Antibody swaps against a Caulobacter DUF6894 protein

A lone cysteine sits at the end of a helix in our target, a DUF6894 domain-containing protein from Caulobacter. The site runs from there back along the helix, where greasy and charged side chains mingle, and across to neighbouring strands.

Target sequence: MTTFHFDIDSDGAATTEQVDAADAPAAIRQALLLVSEILRDHALCDHTAISLRISVRSQDEQVVWQGSARGLQPVVEDNDVKDPGETRADRPGSNPL

Starting antibody Fv: VH: QVQLVQSGAEVKKPGASVKVSCKGSGYMFQFRAIHWVRQAPGQRLEWIGEIDPSKGEAKYNQKFKGRVTLTVDISASTAYMELSSLRSEDTAVYYCARSPDVSNPLRPLFIWGQGTLVTVSS VL: DVVMTQSPLSLPVTPGEPASISCRSSQSLLHSNGNTYLNWYLQKPGQSPQLLIYGASNRFSGVPDRFSGSGSGTDFTLKISRVEAEDVGVYYCMQSLQYPLTFGQGTKVEIK

Predicted structure:
């Protein structure tokens, strides 16, 4: 068993998790399963926007795999916009799922 | 399907300890915090603590500090809550519950176990 | 600890009528990231709690449209537009902004 690190950024909330796996392909398989479960949890919480990035790092700090999922909800017209400092930039895009 | 299944009801005497198990299935156990919540008869829900399975780190409600220990066995996909020095007021239903993931900022408890009744009587 | 206060504690209702439950926190539940850490649960008789609303206003998957949450800061409301027989039970608000996580006293909704 070898230690890997999953760097997870979910909707701007970042964390690093330590994962033991037999090798890099096994760690990558776990990362794929984790992505699928995070997407499912978003759908269960009726959360339509998503920004997800996962990196798998080896003990040597080498990134051996990266994955991402991105979904954007189009912005409603200006009458919903608050102060400029609180407004996030929007972009045209497809739904994440 | 995602579920949390808890061990059966326990009857204990004052001064004893109890260890309740909570087995998670249908998801990657190490990536979701397990919370423990109890409900004494006629009382509100009360948060006991949480454990991060991947780090093995627990956070406790200070009300229970020194009497509660949270542990996990990742290979068995099982979390444990041990409460020591039991008193009659510890009689309650004990629940485990799961949050979406460690990075979810809202941390709702959306999957709950069925509950374990612990009765403390002499 | 953040104190959560619910009102009313008992709410007898007639089926088909609306119901409204208030929850107040002793401090703001709005985080600087823009999220509000307020959740609503229903505990039906003899069952575990189940999530209804998270983030003050977002319905959990499978929760009927008759349930809605609103509010911000310290003052929150759960509404049931038309109460049905299966809605009986105890409703709890919970804050998840600060440790320890804390619940309101509960509001028992029952058919009169």
């Amino acid at each position: 068993m070898t230690t890997f690190h999953f760097d997870i950024d979910s909707d701007g909330a970042a964390t690093t998790e330590q994962v033991d796996a037999a090798d890099a392909p096994a760690a990558i398989r776990q990362a794929l399963l984790l992505v699928s479960e995070i997407l499912r949890d978003h759908a269960l919480c009726d959360h339509t926007a998503i920004s997800l990035r996962i990196s798998v790092r080896s003990q040597d700090e080498q990134v051996v795999w990266q994955g991402s999922a991105r979904g954007l909800q189009p912005v409603v017209e200006d009458n919903d916009v608050k102060d400029p400092g609180e407004t996030r930039a929007d972009r045209p895009g497809s739904n994440p799922l | 399907q995602v579920q949390l299944v808890q061990s059966g009801a326990e009857v204990k005497k004052p001064g004893a300890s109890v260890k309740v198990s909570c087995k998670g299935s249908g998801y990657m156990f190490q990536f979701r915090a397990i919370h423990w919540v109890r409900q004494a008869p006629g009382q509100r829900l009360e948060w006991i603590g949480e454990i991060d399975p991947s780090k093995g780190e627990a956070k406790y409600n200070q009300k229970f500090k020194g009497r509660v220990t949270l542990t996990v066995d990742i290979s068995a996909s099982t979390a444990y809550m041990e409460l020591s020095s039991l008193r009659s007021e510890d009689t309650a239903v004990y629940y485990c519950a799961r949050s979406p993931d460690v990075s979810n900022p809202l941390r709702p408890l959306f999957i709950w176990g069925q509950g374990t009744l612990v009765t403390v009587s002499s | 600890d953040v104190v959560m206060t619910q009102s009313p504690l008992s709410l007898p209702v007639t089926p088909g009528e609306p119901a409204s439950i208030s929850c107040r926190s002793s401090q703001s539940l709005l985080h600087s990231n823009g999220n509000t850490y307020l959740n609503w649960y229903l505990q039906k008789p003899g069952q575990s709690p189940q999530l209804l609303i998270y983030g003050a206003s977002n319905r959990f998957s499978g929760v009927p449209d008759r349930f809605s949450g609103s509010g911000s800061g310290t003052d929150f409301t759960l509404k049931i537009s038309r109460v049905e027989a299966e809605d009986v039970g105890v409703y709890y608000c919970m804050q998840s902004l600060q440790y320890p996580l804390t619940f309101g006293q509960g509001t028992k909704v029952e058919i009169k």

Every structure and every shift in binding here comes from computation, not experiment. H: and L: mark the antibody's heavy and light chains, each numbered sequentially, and target residues carry no prefix.

At the start, H:Met28 and H:Phe31 in CDR-H1 cover a patch around Leu34. H:Arg32 forms salt bridges with Glu37 and Asp41, and H:Arg98 in CDR-H3 also pairs with Asp41. The light chain meets Leu44 and Cys45.

Q: What does H:M28Y/H:Q30I/H:K55T/L:F60V do to the starting design?

A: It is predicted to be very harmful. H:Met28 normally lies along Gln30, Leu33, Leu34 and Glu37, while L:Phe60 in CDR-L2 covers Leu44 and Cys45. The other two positions only graze the strands. The variant cannot be placed reliably, so we cannot tell which contacts fail.

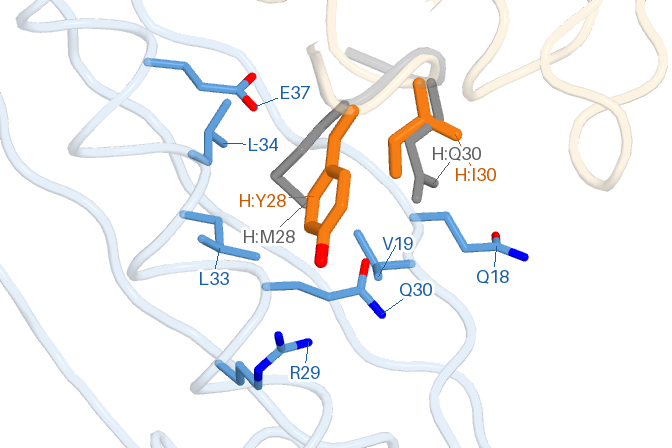
H:M28Y/H:Q30I overlaid on the earlier pose near Gln30, Leu33 and Glu37, with old side chains gray, new ones orange and target residues blue. Throughout, dashed lines are the polar contacts of just the one model drawn; a bond that most other predictions lack is treated as absent in the text.

Q: Again from the start, how does H:F31R/H:P100S/H:V102I/L:Y54F fare?

A: This set is predicted to be harmful, and its placement is uncertain. H:Phe31 originally nestles among Phe6, Glu17, Val19 and Leu34, a mostly greasy spot that may suit arginine poorly. The framework residue L:Tyr54 also gives up the hydroxyl that bonds to the Cys45 backbone.

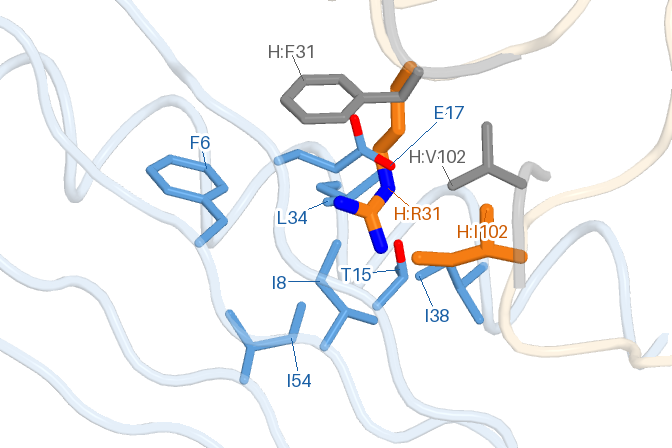
H:F31R/H:V102I overlaid on the earlier pose beside Phe6, Thr15, Glu17 and Leu34.

Q: What about H:R32F/H:D101Y/H:N104F/H:F110I?

A: These swaps are predicted to be very helpful, and all carry forward as the best design so far. In CDR-H3, H:Asp101 puts negative charge near Asp41; H:Tyr101 instead lies against Ile8, Leu34 and Ile38 and hydrogen-bonds to Thr15 and Glu17. H:Phe104 reaches His42, Cys45 and His47, where asparagine has no lasting contact. H:Phe32 trades salt bridges for packing against Leu34 and Glu37, and H:Ile110 keeps Asp41 but releases Leu44. Burying more surface and relieving repulsion probably contribute, though no single swap can take the credit.

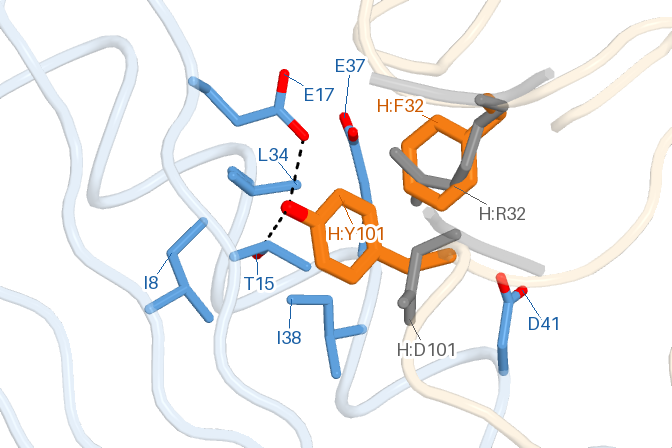
H:D101Y/H:R32F among Ile8, Glu17, Leu34, Glu37 and Asp41.

Q: On this new base, what comes of H:M28L/H:S99T/H:F104Y/H:I110M?

A: The combination is predicted to be very harmful. H:Leu28 touches Leu34 in place of Gln30, H:Gln30 shifts its hydrogen bond from the target's Gln30 to the Gln18 backbone, and H:Tyr101 loses its packing against Glu17. Yet H:Tyr104 keeps the same partners and H:Met110 adds Leu44, so the contacts hardly explain so large a drop.

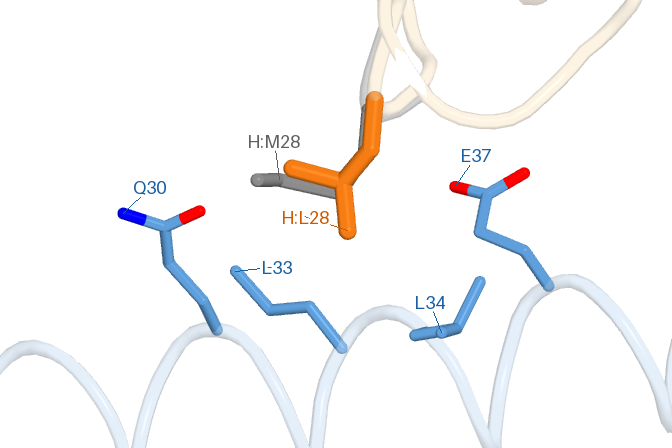
H:M28L beside Gln30, Leu33, Leu34 and Glu37.

Q: What would you expect of H:Y101S/L:F60L?

A: It is predicted to be very harmful, with no dependable placement. Serine is too short to span helix and strand as H:Tyr101 does, and leucine offers Leu44 and Cys45 less surface than L:Phe60. Either loss could matter.

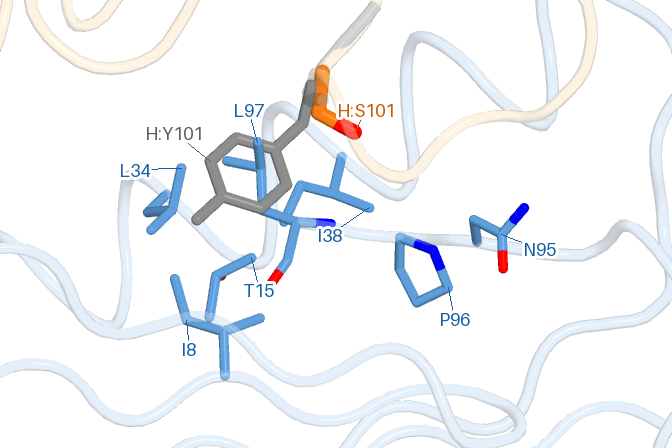
H:Y101S with Ile8, Thr15, Leu34 and Ile38.

Q: And H:F32Y/H:Y101I?

A: This pair is also predicted to be very harmful, and the complex is left uncertain. Isoleucine is greasy but cannot make the hydrogen bonds of H:Tyr101, while the added hydroxyl on H:Tyr32 may sit awkwardly by Leu34 and Glu37.

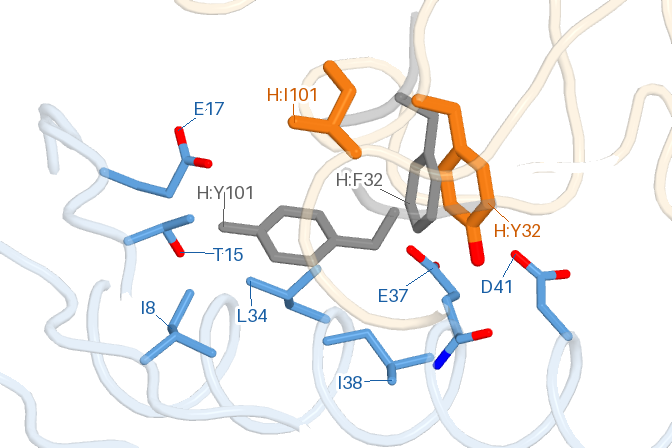
H:F32Y/H:Y101I overlaid on the earlier pose near Thr15, Glu17, Leu34 and Glu37.

Q: How does H:M28T/H:P100R/H:F104Y/H:P108F compare?

A: Together they are predicted to be very harmful. New hydrogen bonds join H:Thr28 to Glu37, H:Arg100 to His42 and H:Tyr104 to His47, and H:Phe108 leans on Cys45. But the antibody shifts, H:Tyr104 lacks phenylalanine's contacts with His42 and Cys45, and H:Ile110 leaves Asp41. Extra bulk in CDR-H3 may be unseating the loop.

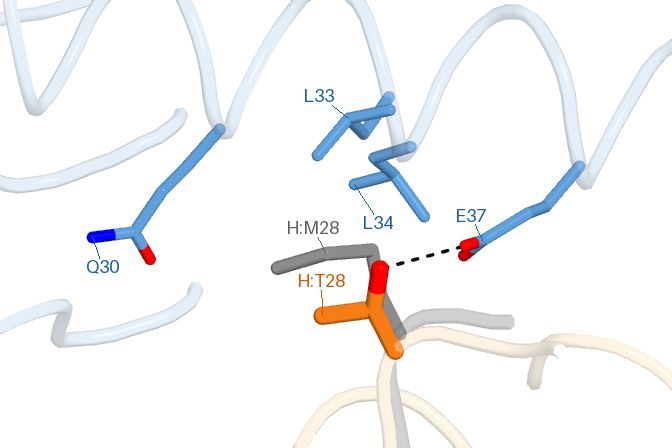
H:M28T near Gln30, Leu33, Leu34 and Glu37.

Q: What happens with H:Y27H/H:F32H/H:F104N/L:F60V?

A: The variant is predicted to be very harmful and has no trustworthy pose. Rings that rest against Leu34, Glu37 and the helix end around Cys45 all become smaller or more polar, which plausibly strips away too much packing.

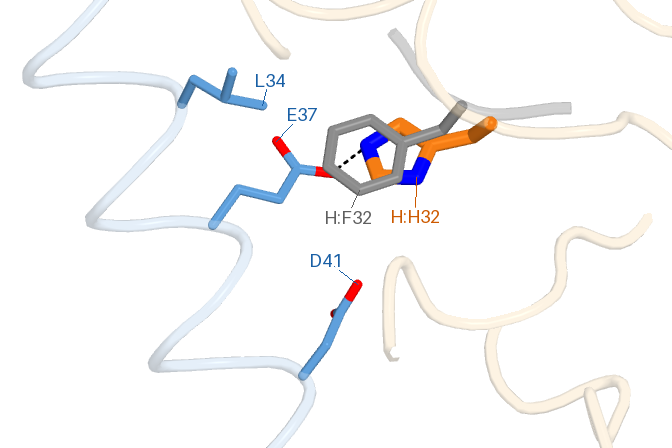
H:F32H beside Leu34, Glu37 and Asp41.

Q: Where does H:Y27E/H:R98K/H:Y101F/L:F60Y take us?

A: It is predicted to be very harmful, again without a reliable placement. H:Glu27 would bring negative charge toward Glu37, H:Lys98 may pair differently with Asp41, and H:Phe101 lacks tyrosine's hydrogen-bonding hydroxyl. L:Tyr60 adds a hydroxyl near Leu44. We cannot apportion the blame.

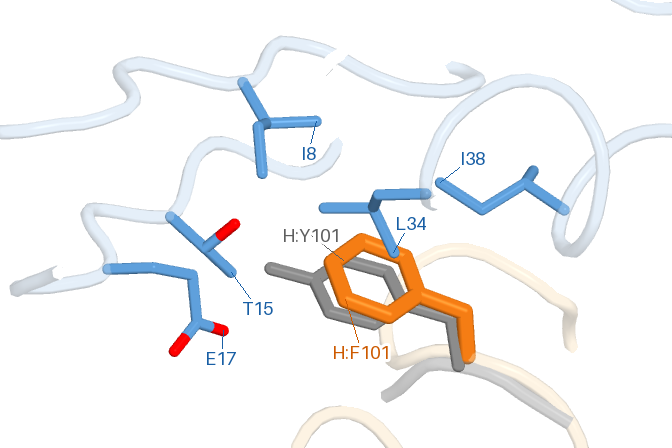
H:Y101F overlaid on the earlier pose among Ile8, Thr15, Glu17 and Leu34.

Q: What does H:P100H/L:S61V do?

A: These swaps are predicted to be very harmful. L:Val61 keeps serine's backbone hydrogen bond and packing with Leu44. H:His100 still touches Asp41 and adds hydrogen bonds to His42, but the antibody moves and H:Tyr101 loses Glu17. As with arginine, a larger residue here may gain local contacts at its neighbours' expense.

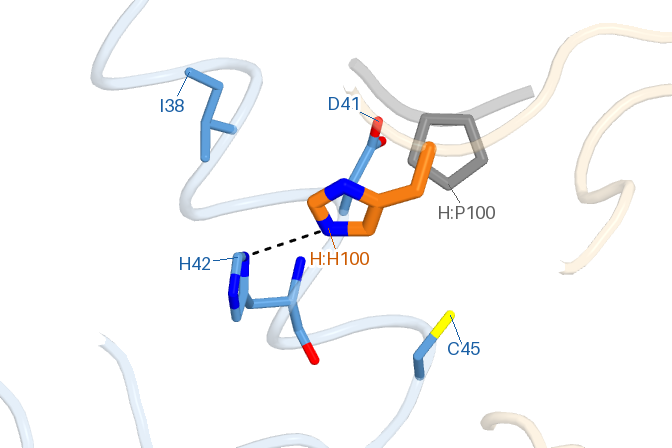
H:P100H with Ile38, Asp41, His42 and Cys45.

Q: How about H:Y27L/H:R98Y?

A: The pair is predicted to be harmful. H:Tyr98 still meets Asp41, but through packing and a neutral hydrogen bond instead of a salt bridge. H:Leu27 only brushes Glu37, where tyrosine rests against it. Both may loosen the hold on the helix.

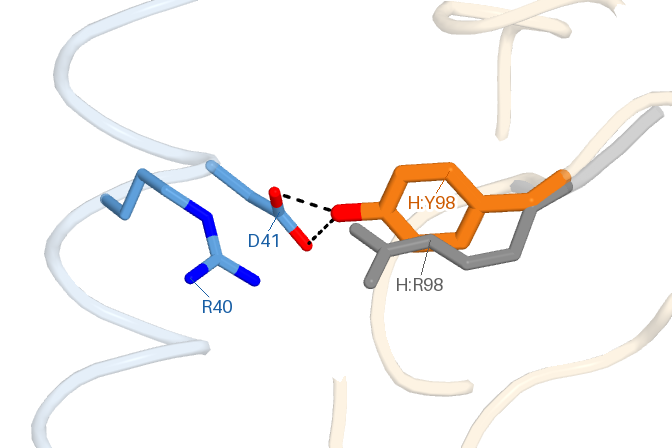
H:R98Y beside Arg40 and Asp41.

Q: What follows from H:M28T/H:A58T/H:V102K/L:N35Y?

A: This variant is predicted to be helpful and becomes the best design so far. H:Thr28 exchanges methionine's packing against Gln30 and Leu33 for hydrogen bonds to Glu37. Where valine only skims Thr15, H:Lys102 lies against it and forms a salt bridge with Glu17. H:Thr58 and L:Tyr35 make no lasting contact, so partnering the two glutamates is the likelier explanation. Notice that H:M28T also appears in an earlier losing variant, so its own worth remains open.

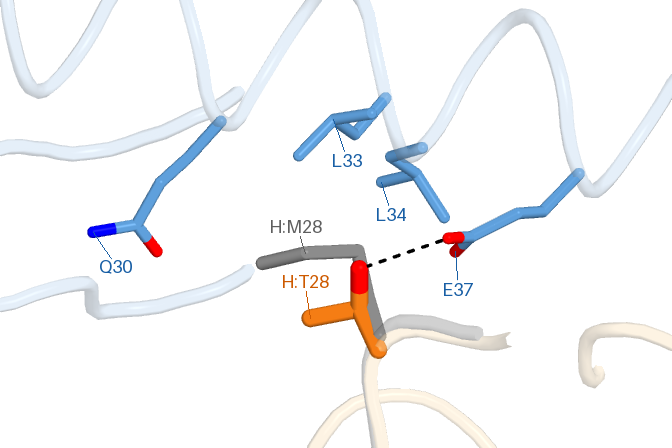
H:M28T with Glu37 and nearby Gln30, Leu33 and Leu34.

Q: From there, what does H:T28Y/H:Y101N bring?

A: It is predicted to be very harmful, leaving the pose in doubt. The threonine that bonds to Glu37 is gone, and asparagine is unlikely to cover Ile8, Leu34 and Ile38 as the ring of H:Tyr101 does.

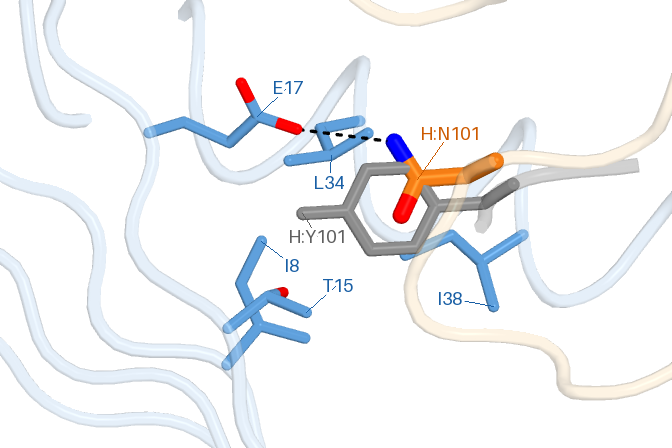
H:Y101N among Ile8, Glu17, Leu34 and Ile38.

Q: What would you guess for H:Y27F/H:S54M?

A: The change is predicted to be harmless, faring about the same, and is not kept. In this design H:Tyr27 only grazes Glu37 and Arg40, as does phenylalanine. H:Met54 in CDR-H2, like serine, just skirts Glu17. Such glancing contacts probably leave little to gain or lose.

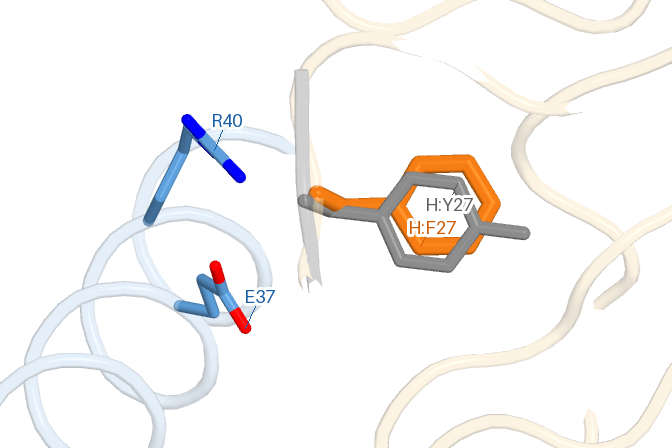
H:Y27F near Glu37 and Arg40.

Q: And for H:S99P/H:S103T?

A: Together these are predicted to be helpful, and both join the best design so far. H:Thr103 replaces serine's hydrogen bond to Ser10 with packing against Ser10 and Ala13. H:Pro99 scarcely reaches Asp41 but may stiffen CDR-H3. Elsewhere, H:Arg98 no longer sits close to the like-charged Arg40, although H:Tyr101 loses its hydrogen bond to Thr15.

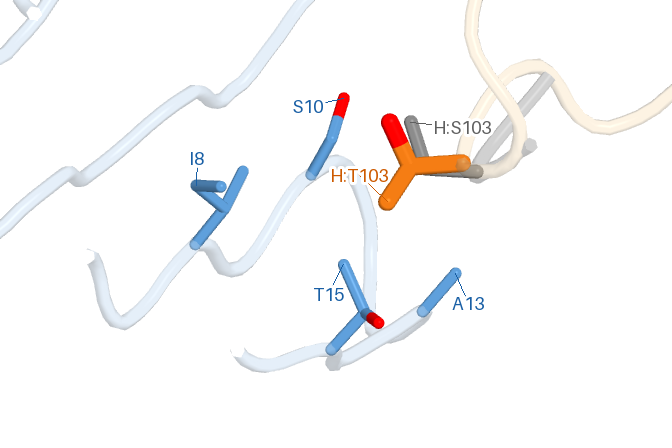
H:S103T beside Ile8, Ser10, Ala13 and Thr15.

Q: How does H:Q30I/H:P99R/H:P100L/H:F104L turn out?

A: It is predicted to be very harmful. H:Ile30 loses the hydrogen bond to the target's Gln30, and H:Arg99 finds no steady partner. H:Leu100 adds Cys45, while H:Leu104 gives up Cys45 and His47 for Asp41. The antibody shifts, with H:Phe32 leaving Leu34. Removing both prolines and a ring may reshape CDR-H3.

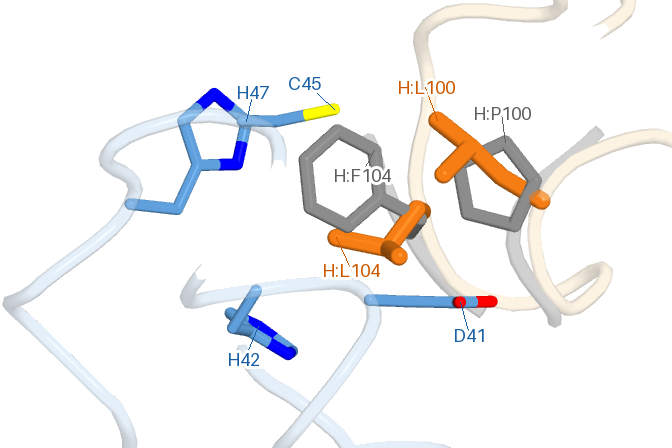
H:P100L/H:F104L with Asp41, His42, Cys45 and His47.

The overall best design carries H:M28T/H:R32F/H:A58T/H:S99P/H:D101Y/H:V102K/H:S103T/H:N104F/H:F110I/L:N35Y. It is predicted to bind far better than the start, with a confidently modelled interface.

Final sequence: VH: QVQLVQSGAEVKKPGASVKVSCKGSGYTFQFFAIHWVRQAPGQRLEWIGEIDPSKGETKYNQKFKGRVTLTVDISASTAYMELSSLRSEDTAVYYCARPPYKTFPLRPLIIWGQGTLVTVSS VL: DVVMTQSPLSLPVTPGEPASISCRSSQSLLHSNGYTYLNWYLQKPGQSPQLLIYGASNRFSGVPDRFSGSGSGTDFTLKISRVEAEDVGVYYCMQSLQYPLTFGQGTKVEIK

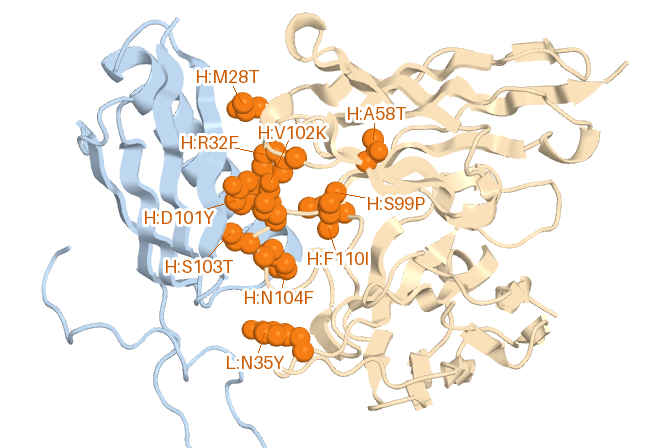
The whole final complex, with the target pale blue, the antibody pale orange and side chains that differ from the start as orange spheres.

So what does this target want? Since swaps always come in groups, each preference is an inference. The predictions favor aromatic rings over the greasy patch between helix and strands: H:Phe31, H:Phe32 and H:Tyr101, which also hydrogen-bonds to Glu17. They favor more rings around Cys45, supplied by H:Phe104, L:Tyr54 and L:Phe60. Around these, they favor a partner for each acid, with H:Arg98 at Asp41, H:Lys102 at Glu17 and H:Thr28 at Glu37, and compact residues in CDR-H3 at H:Pro99, H:Pro100 and H:Thr103.

They disfavor negative charge facing those acids, replacing the central rings even with close relatives, and enlarging H:Pro100. In these models, new hydrogen bonds do not make up for a shifted pose that gives away established contacts.